# A nanobody against a Fibrobacteraceae helix-turn-helix protein

Target, a helix-turn-helix protein from Fibrobacteraceae: MKTLDSFGSYISEKRRERGLSLRRFAELIGKAPSYVCDIEKGKKNPVEKDFLEKIANVLNLLENEKNKLFDLSANARRDVAPTDLTEYIKATPLAAIALRSAKSSKITDEQWRKIIDIIQKVK

Starting nanobody and first reference, numbered sequentially: QVQLQESGGGLVQAGGSLRLSCAASRSLLSNAMVNWYRQPPGMQRELVATITKNDITNYADSVKGRFTISRDRARNTVYLQMNSLKPEDTGVYYCNAKEYRRDAPPPSEYWGQGTQVTVSS

Predicted structure:
Amino acid sequence: MKTLDSFGSYISEKRRERGLSLRRFAELIGKAPSYVCDIEKGKKNPVEKDFLEKIANVLNLLENEKNKLFDLSANARRDVAPTDLTEYIKATPLAAIALRSAKSSKITDEQWRKIIDIIQKVK
Amino acid sequence: QVQLQESGGGLVQAGGSLRLSCAASRSLLSNAMVNWYRQPPGMQRELVATITKNDITNYADSVKGRFTISRDRARNTVYLQMNSLKPEDTGVYYCNAKEYRRDAPPPSEYWGQGTQVTVSS
Repeated sequence: MKTLDSFGSYISEKRRERGLSLRRFAELIGKAPSYVCDIEKGKKNPVEKDFLEKIANVLNLLENEKNKLFDLSANARRDVAPTDLTEYIKATPLAAIALRSAKSSKITDEQWRKIIDIIQKVK
Repeated sequence: QVQLQESGGGLVQAGGSLRLSCAASRSLLSNAMVNWYRQPPGMQRELVATITKNDITNYADSVKGRFTISRDRARNTVYLQMNSLKPEDTGVYYCNAKEYRRDAPPPSEYWGQGTQVTVSS
């Protein structure tokens, strides 16, 4: 994963784009510099929603960048879905029913795109 | 006290273009991370475009390909070029600047007053 986007490399990239030193970034997220170093090296892979949101806020990430952060965090942890999605599914029983129905119906990518279009028009 | 001033808003028909400007009373915008937010009617303010200290840009999915953020360091000004405008782009647009200071958290943060953009269908 380190040859592609990994959670640690994504964090390092976003931090450096903002001109933040590792120490300064650690201060802003309330962690020791060694903890941030471990994250960027892939030795620590936090998945807690509140912590990931704090990182996103400190880095002022766009919604798509925040979604990628959550996705990369989950990918670093086998058998973990993005925490923001798992909390939504827990709070929204119809979402779980819809996902199970989509799985059992083996809906295609084309059908998913139509569903995404419907969802995006609600807002 | 630093003031950010947005300009360039207005009424435009769908498919049209507008260019928003954000100027500062001092050379803040040459070295800050600058963000454009918008607040649609009756909704919360949302981030739509960013330009980092090193001129790396990013965009919300809803505006990617249509909006372009840029910086003119000589004029201490940041622009938001908005093309192919849609009624959904209607809202008050705010310029925001963050300076990540070496010596203190949290970062210094500055907001403009906002400029209205209305896109008619």

All structures and binding outcomes here are computed predictions, with no affinity measurements behind them.

## CDR1 and CDR3

Binder N35 hydrogen-bonds to target N60, and the backbone of binder A104 to target R24. What do N35Y and A104S do together?

Prediction: Predicted affinity is far lower, and no reliable pose emerges. Tyrosine may be too bulky beside N60, though the edits are not separated.

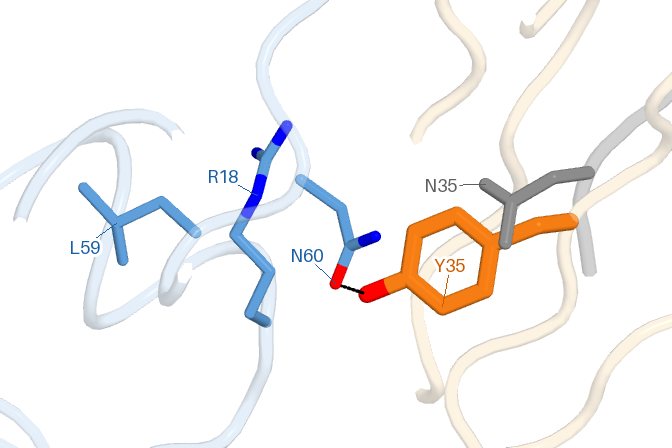
N35Y near target R18, L59 and N60, with the old side chain gray, the new one orange and target residues blue. Throughout, dashed lines are the polar contacts of just the one model drawn; the text follows the consensus of the predictions, so the two can differ.

Binder S30, in CDR1, has no lasting target contact. How does S30D fare?

Prediction: The edit is predicted to be tolerated, with little change, and is not kept. Aspartate makes no steady contact either, which probably explains why its charge matters little.

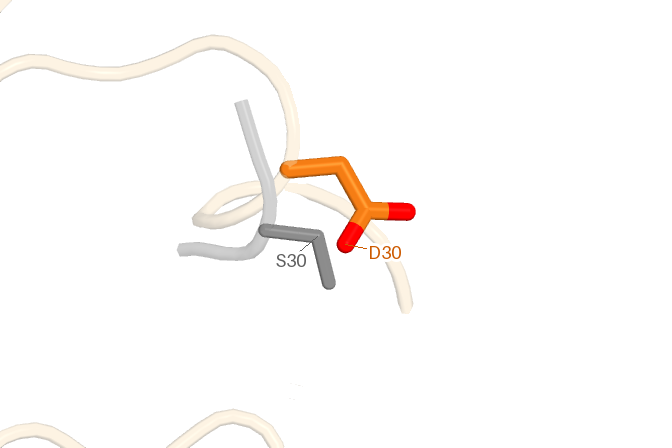
S30D, with no target residue close enough to draw.

In CDR3, the R101 backbone hydrogen-bonds to target R24, while D103 has no steady partner. What follows from R101G with D103Q?

Prediction: This mutant is a better predicted binder and becomes the reference. Neither new residue holds a steady contact, but the binder's Y100 backbone now bonds to R24. Glycine may let the loop settle, or losing a positive charge near R24 may help; neither edit can be credited alone.

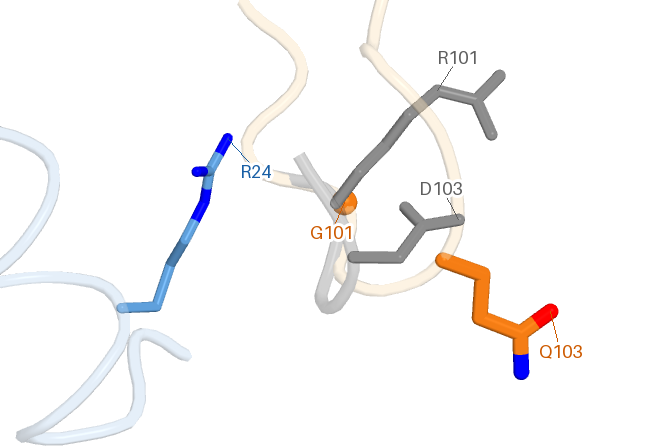
R101G and D103Q near target R24.

Binder N35 bonds to target N60, and binder P106 has no stable contact. What happens with N35S and P106D?

Prediction: The pair is predicted to diminish binding. Serine keeps the N60 bond, and the binder's P105 and D106 backbones bond to target R24. However, binder T50, Y59 and Y100 lose contacts with target L62, N64 and R24, respectively, suggesting a small shift across the interface.

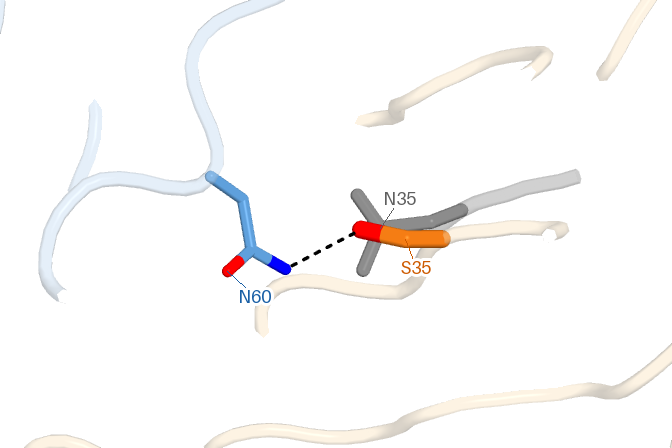
N35S beside target N60.

## Around target R18 and L28

Binder M33 rests against target R18 and N60, and the binder's Y59 backbone bonds to target N64. What is expected of M33E with Y59W?

Prediction: The mutant is a much poorer predicted binder, with no dependable pose. Glutamate could pair with R18 in principle, but may sacrifice methionine's nonpolar packing. The larger tryptophan could also be responsible.

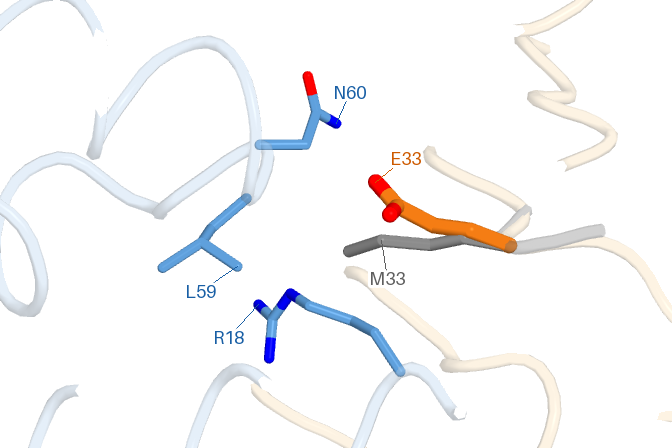
M33E near target R18, L59 and N60.

Binder T52, in CDR2, bonds to the backbone of target E17 and lies against E17 and R18. Can T52N do the same job?

Prediction: Predicted affinity falls sharply, and the pose is uncertain. Asparagine is also polar, but probably cannot reproduce the fit of threonine's short, branched side chain and hydroxyl.

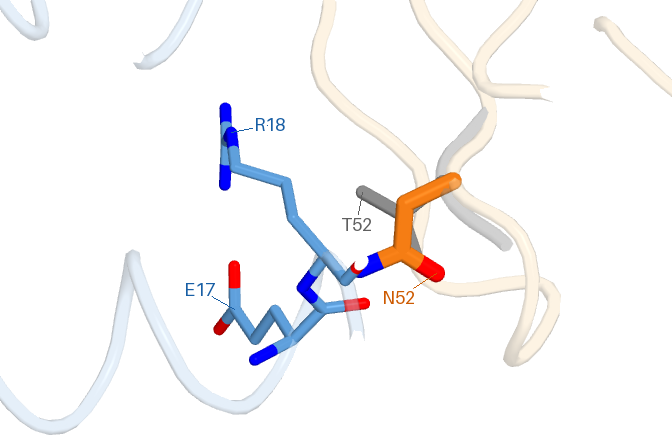
T52N beside target E17 and R18.

Binder Y100 nestles among target R18, L20, L28 and V58, and hydrogen-bonds to R24 and the V58 backbone. What does Y100H do?

Prediction: It is predicted to be very damaging, leaving no trustworthy pose. The smaller, more polar histidine likely fills this largely hydrophobic patch poorly and falls short of the V58 backbone.

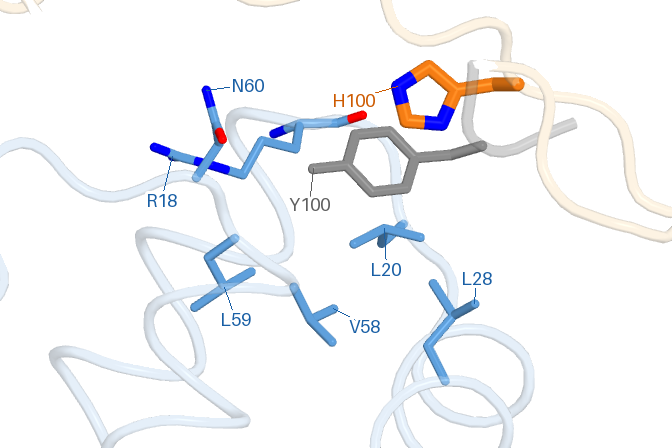
Y100H among target R18, L20, L28 and V58.

Binder P106 makes no persistent contact. How does P106E compare with the reference?

Prediction: Predicted affinity is much lower, and the binder cannot be placed reliably. Direct contacts do not explain this. Proline may shape CDR3, which would also fit the earlier decline with N35S and P106D.

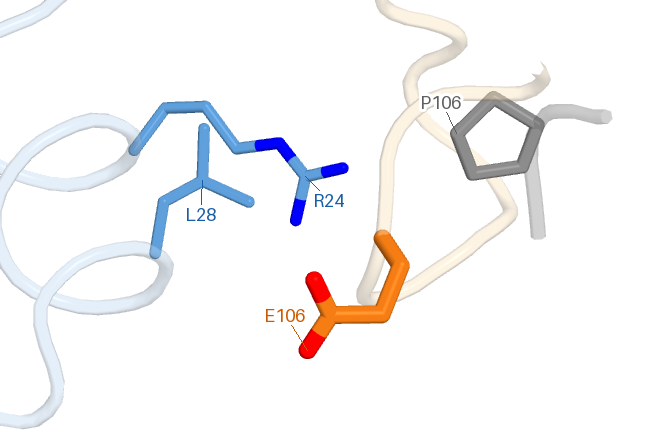
P106E near target R24 and L28.

## CDR2 and the target's N60 loop

Binder K53 grazes target E17, R18 and G19, while binder N58 sits against target L62 and E65 and bonds to E65. What comes of K53G with N58Y?

Prediction: Together they are predicted to diminish binding greatly, and no clear pose results. A rigid ring may fit badly at position 58, or glycine may loosen CDR2.

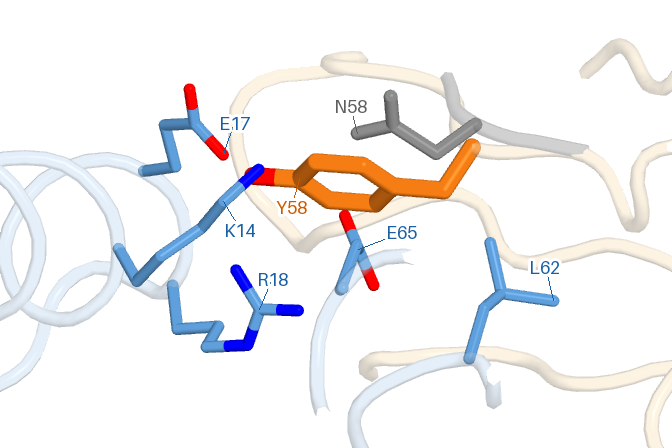
N58Y near target K14, E17, L62 and E65.

Binder N35 supplies a hydrogen bond to target N60. What is the effect of N35T alone?

Prediction: This is a far poorer predicted binder, without a credible pose. Serine preserved the bond earlier, so threonine's branching may be awkward here. Every mutant replacing N35 has scored below its reference, suggesting that asparagine's reach and shape suit the site.

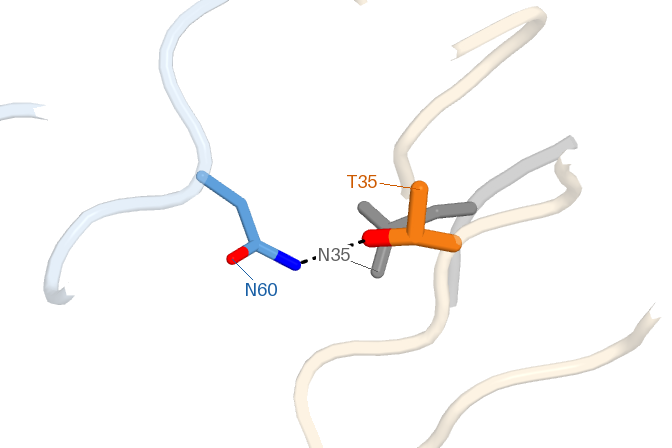
N35T beside target N60.

Binder N58 touches target L62 and hydrogen-bonds to E65. How does N58R change things?

Prediction: The edit is predicted to boost binding, and the mutant becomes the reference. Arginine forms salt bridges with target E13, E17 and E65. Its long, positive side chain suits this acidic cluster, apparently outweighing the like charge of nearby target K14 and the loss of binder T50's packing against L62.

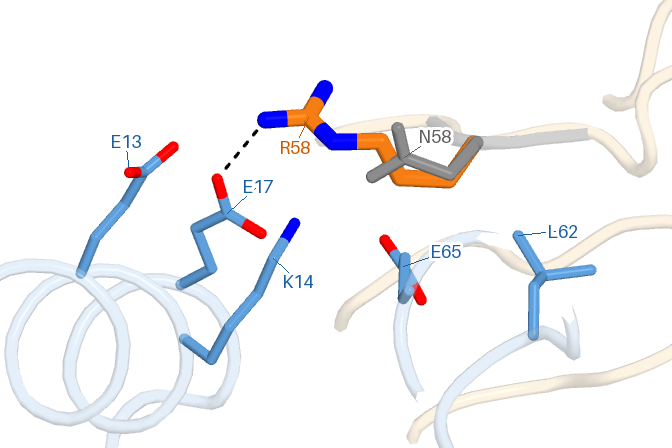
N58R among target E13, K14, E17, L62 and E65.

Binder T52 contacts target E17 and R18, and the binder's G101 backbone now bonds to target R24. What happens with T52N and G101I?

Prediction: Predicted affinity is far lower. The binder adopts a different pose, with N52 against target N60 and bonded to the target's N57 and V58 backbones, while I101 has no steady contact. Given its earlier showing alone, T52N could account for the decline.

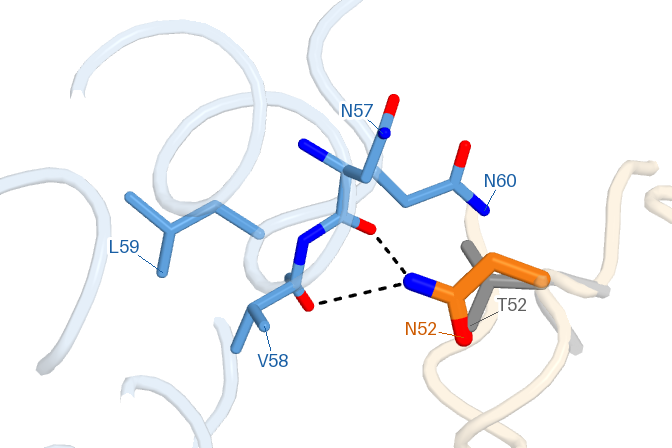
T52N near target N57, V58, L59 and N60.

## CDR3 and its CDR2 partners

Binder T50 only brushes target N60 and L62. Binder K98 bonds to the backbone of target N57 and leans on N60. What do T50H and K98W bring?

Prediction: The combination is predicted to be highly damaging, with the pose unresolved. Either ring may crowd the N60 loop, and tryptophan lacks lysine's flexible reach toward backbone carbonyls.

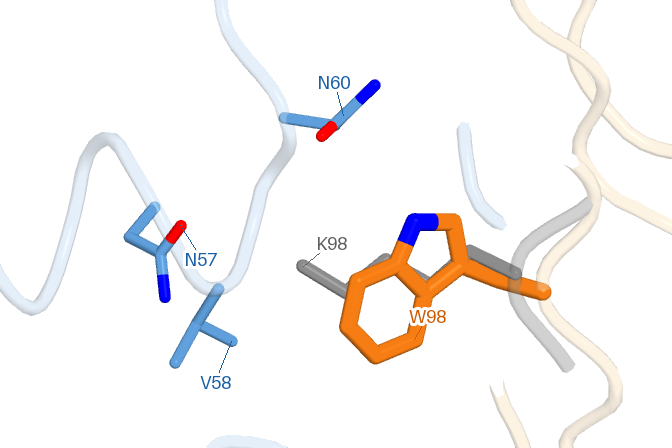
K98W near target N57, V58 and N60.

Binder T52 holds the backbone of target E17, and A104 now makes only slight contact with target R24. How does T52Q with A104Y fare?

Prediction: It is a much poorer predicted binder and has no convincing pose. Glutamine may overshoot the E17 backbone, although tyrosine's bulk could contribute too.

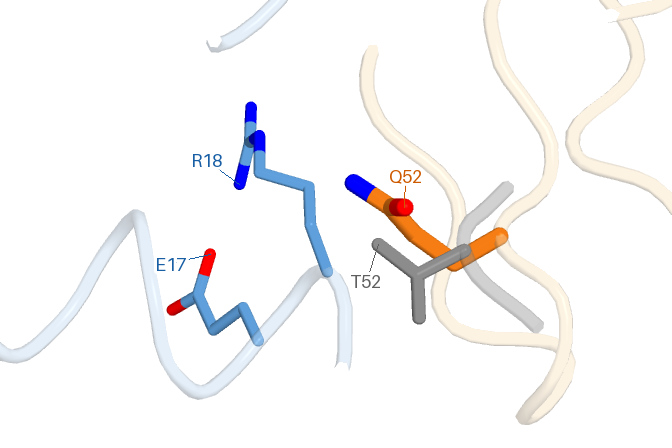
T52Q beside target E17 and R18.

Binder T52 and K98 bond to the backbones of target E17 and N57, respectively. What follows from T52V with K98G?

Prediction: Predicted affinity drops steeply, and no pose is well supported. Valine keeps threonine's shape without its hydroxyl, and glycine removes lysine's side chain, so both bonds are presumably lost. Their separate costs are unknown.

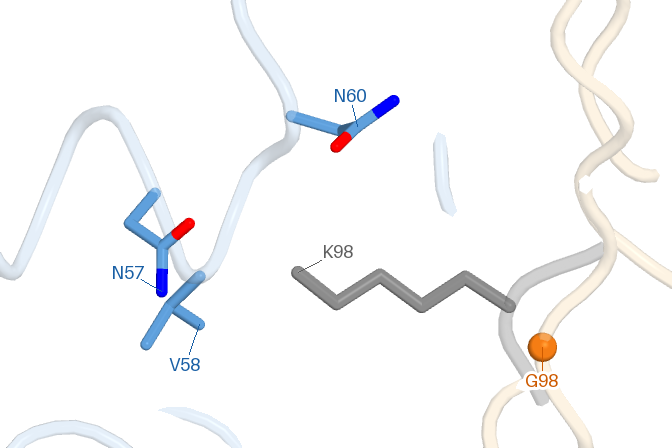
K98G near target N57, V58 and N60.

Binder A104 skims target R24, and binder P105 lies on target E27 and L28. What do A104S and P105T do?

Prediction: The pair is predicted to be advantageous and joins the reference. The S104 backbone bonds to E27, and the T105 backbone to R24. Binder Q103 trades a backbone bond to R24 for a bond to E27 and packing on target R23, while binder R58 settles against target L62. CDR3 seems to fit this helix better, though neither edit is isolated. The result also makes N35Y the likelier cause of the first mutant's decline.

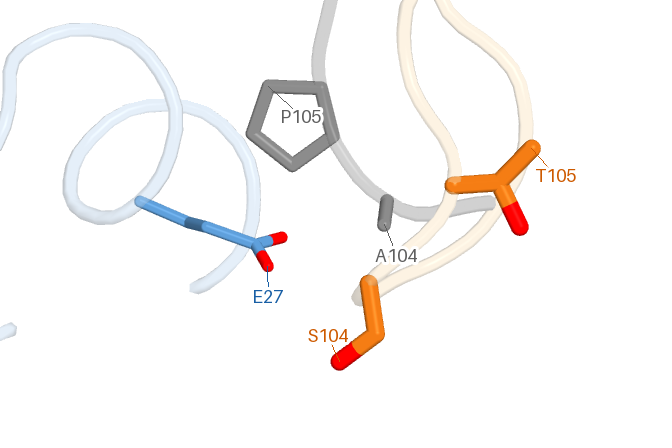
A104S and P105T near target E27.

Binder K53 lightly touches target E17 and R18, and binder K98 now bonds to the backbones of target N57 and V58. What about K53R with K98R?

Prediction: Predicted affinity is about the same, so the reference stays. R53 remains peripheral, and R98 keeps the backbone bonds and rests on target N60, while binder R58 loses its packing on L62. Arginine likely substitutes because it too is long and positive.

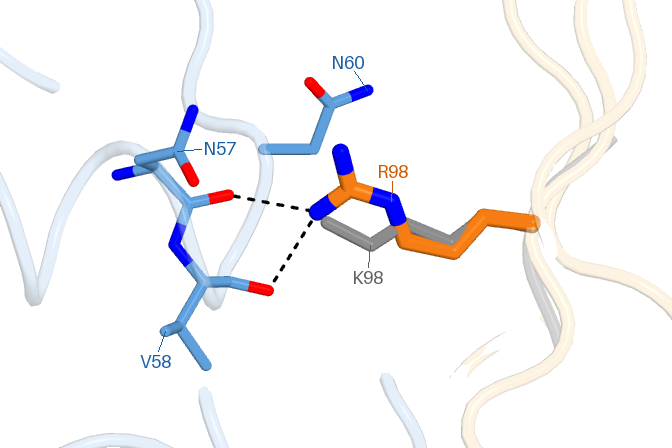
K98R near target N57, V58 and N60.

## The whole interface

The best design carries N58R, R101G, D103Q, A104S and P105T. It is a far better predicted binder than the start, with a confidently modelled interface.

Final sequence: QVQLQESGGGLVQAGGSLRLSCAASRSLLSNAMVNWYRQPPGMQRELVATITKNDITRYADSVKGRFTISRDRARNTVYLQMNSLKPEDTGVYYCNAKEYGRQSTPPSEYWGQGTQVTVSS

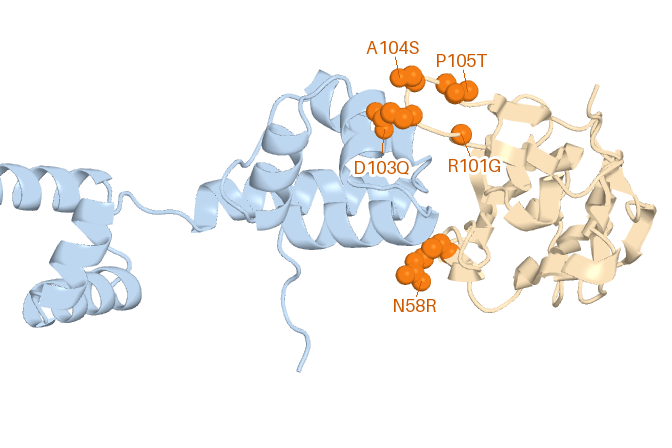
The final complex, with the target pale blue, the binder pale orange and side chains that differ from the start as orange spheres.

The predictions favor arginine at binder position 58, facing target E13, E17 and E65, and tyrosine at 100, covering target L20, L28 and V58. They favor threonine at 52 for the target's E17 backbone, and asparagine at 35 for target N60, supported by binder M33 and Y37. Position 98 suits lysine or arginine, reaching the target's N57 and V58 backbones.

Along the target helix bearing R24 and E27, the preferred CDR3 combines G101 with polar Q103, S104 and T105, binding largely through its backbone, and retains P106. The predictions argue against acidic replacements for that proline, histidine at 100, and even similar-looking substitutes at 35 and 52. Bulky rings near target N60 and L62 also look unfavorable, though these appear only in paired edits.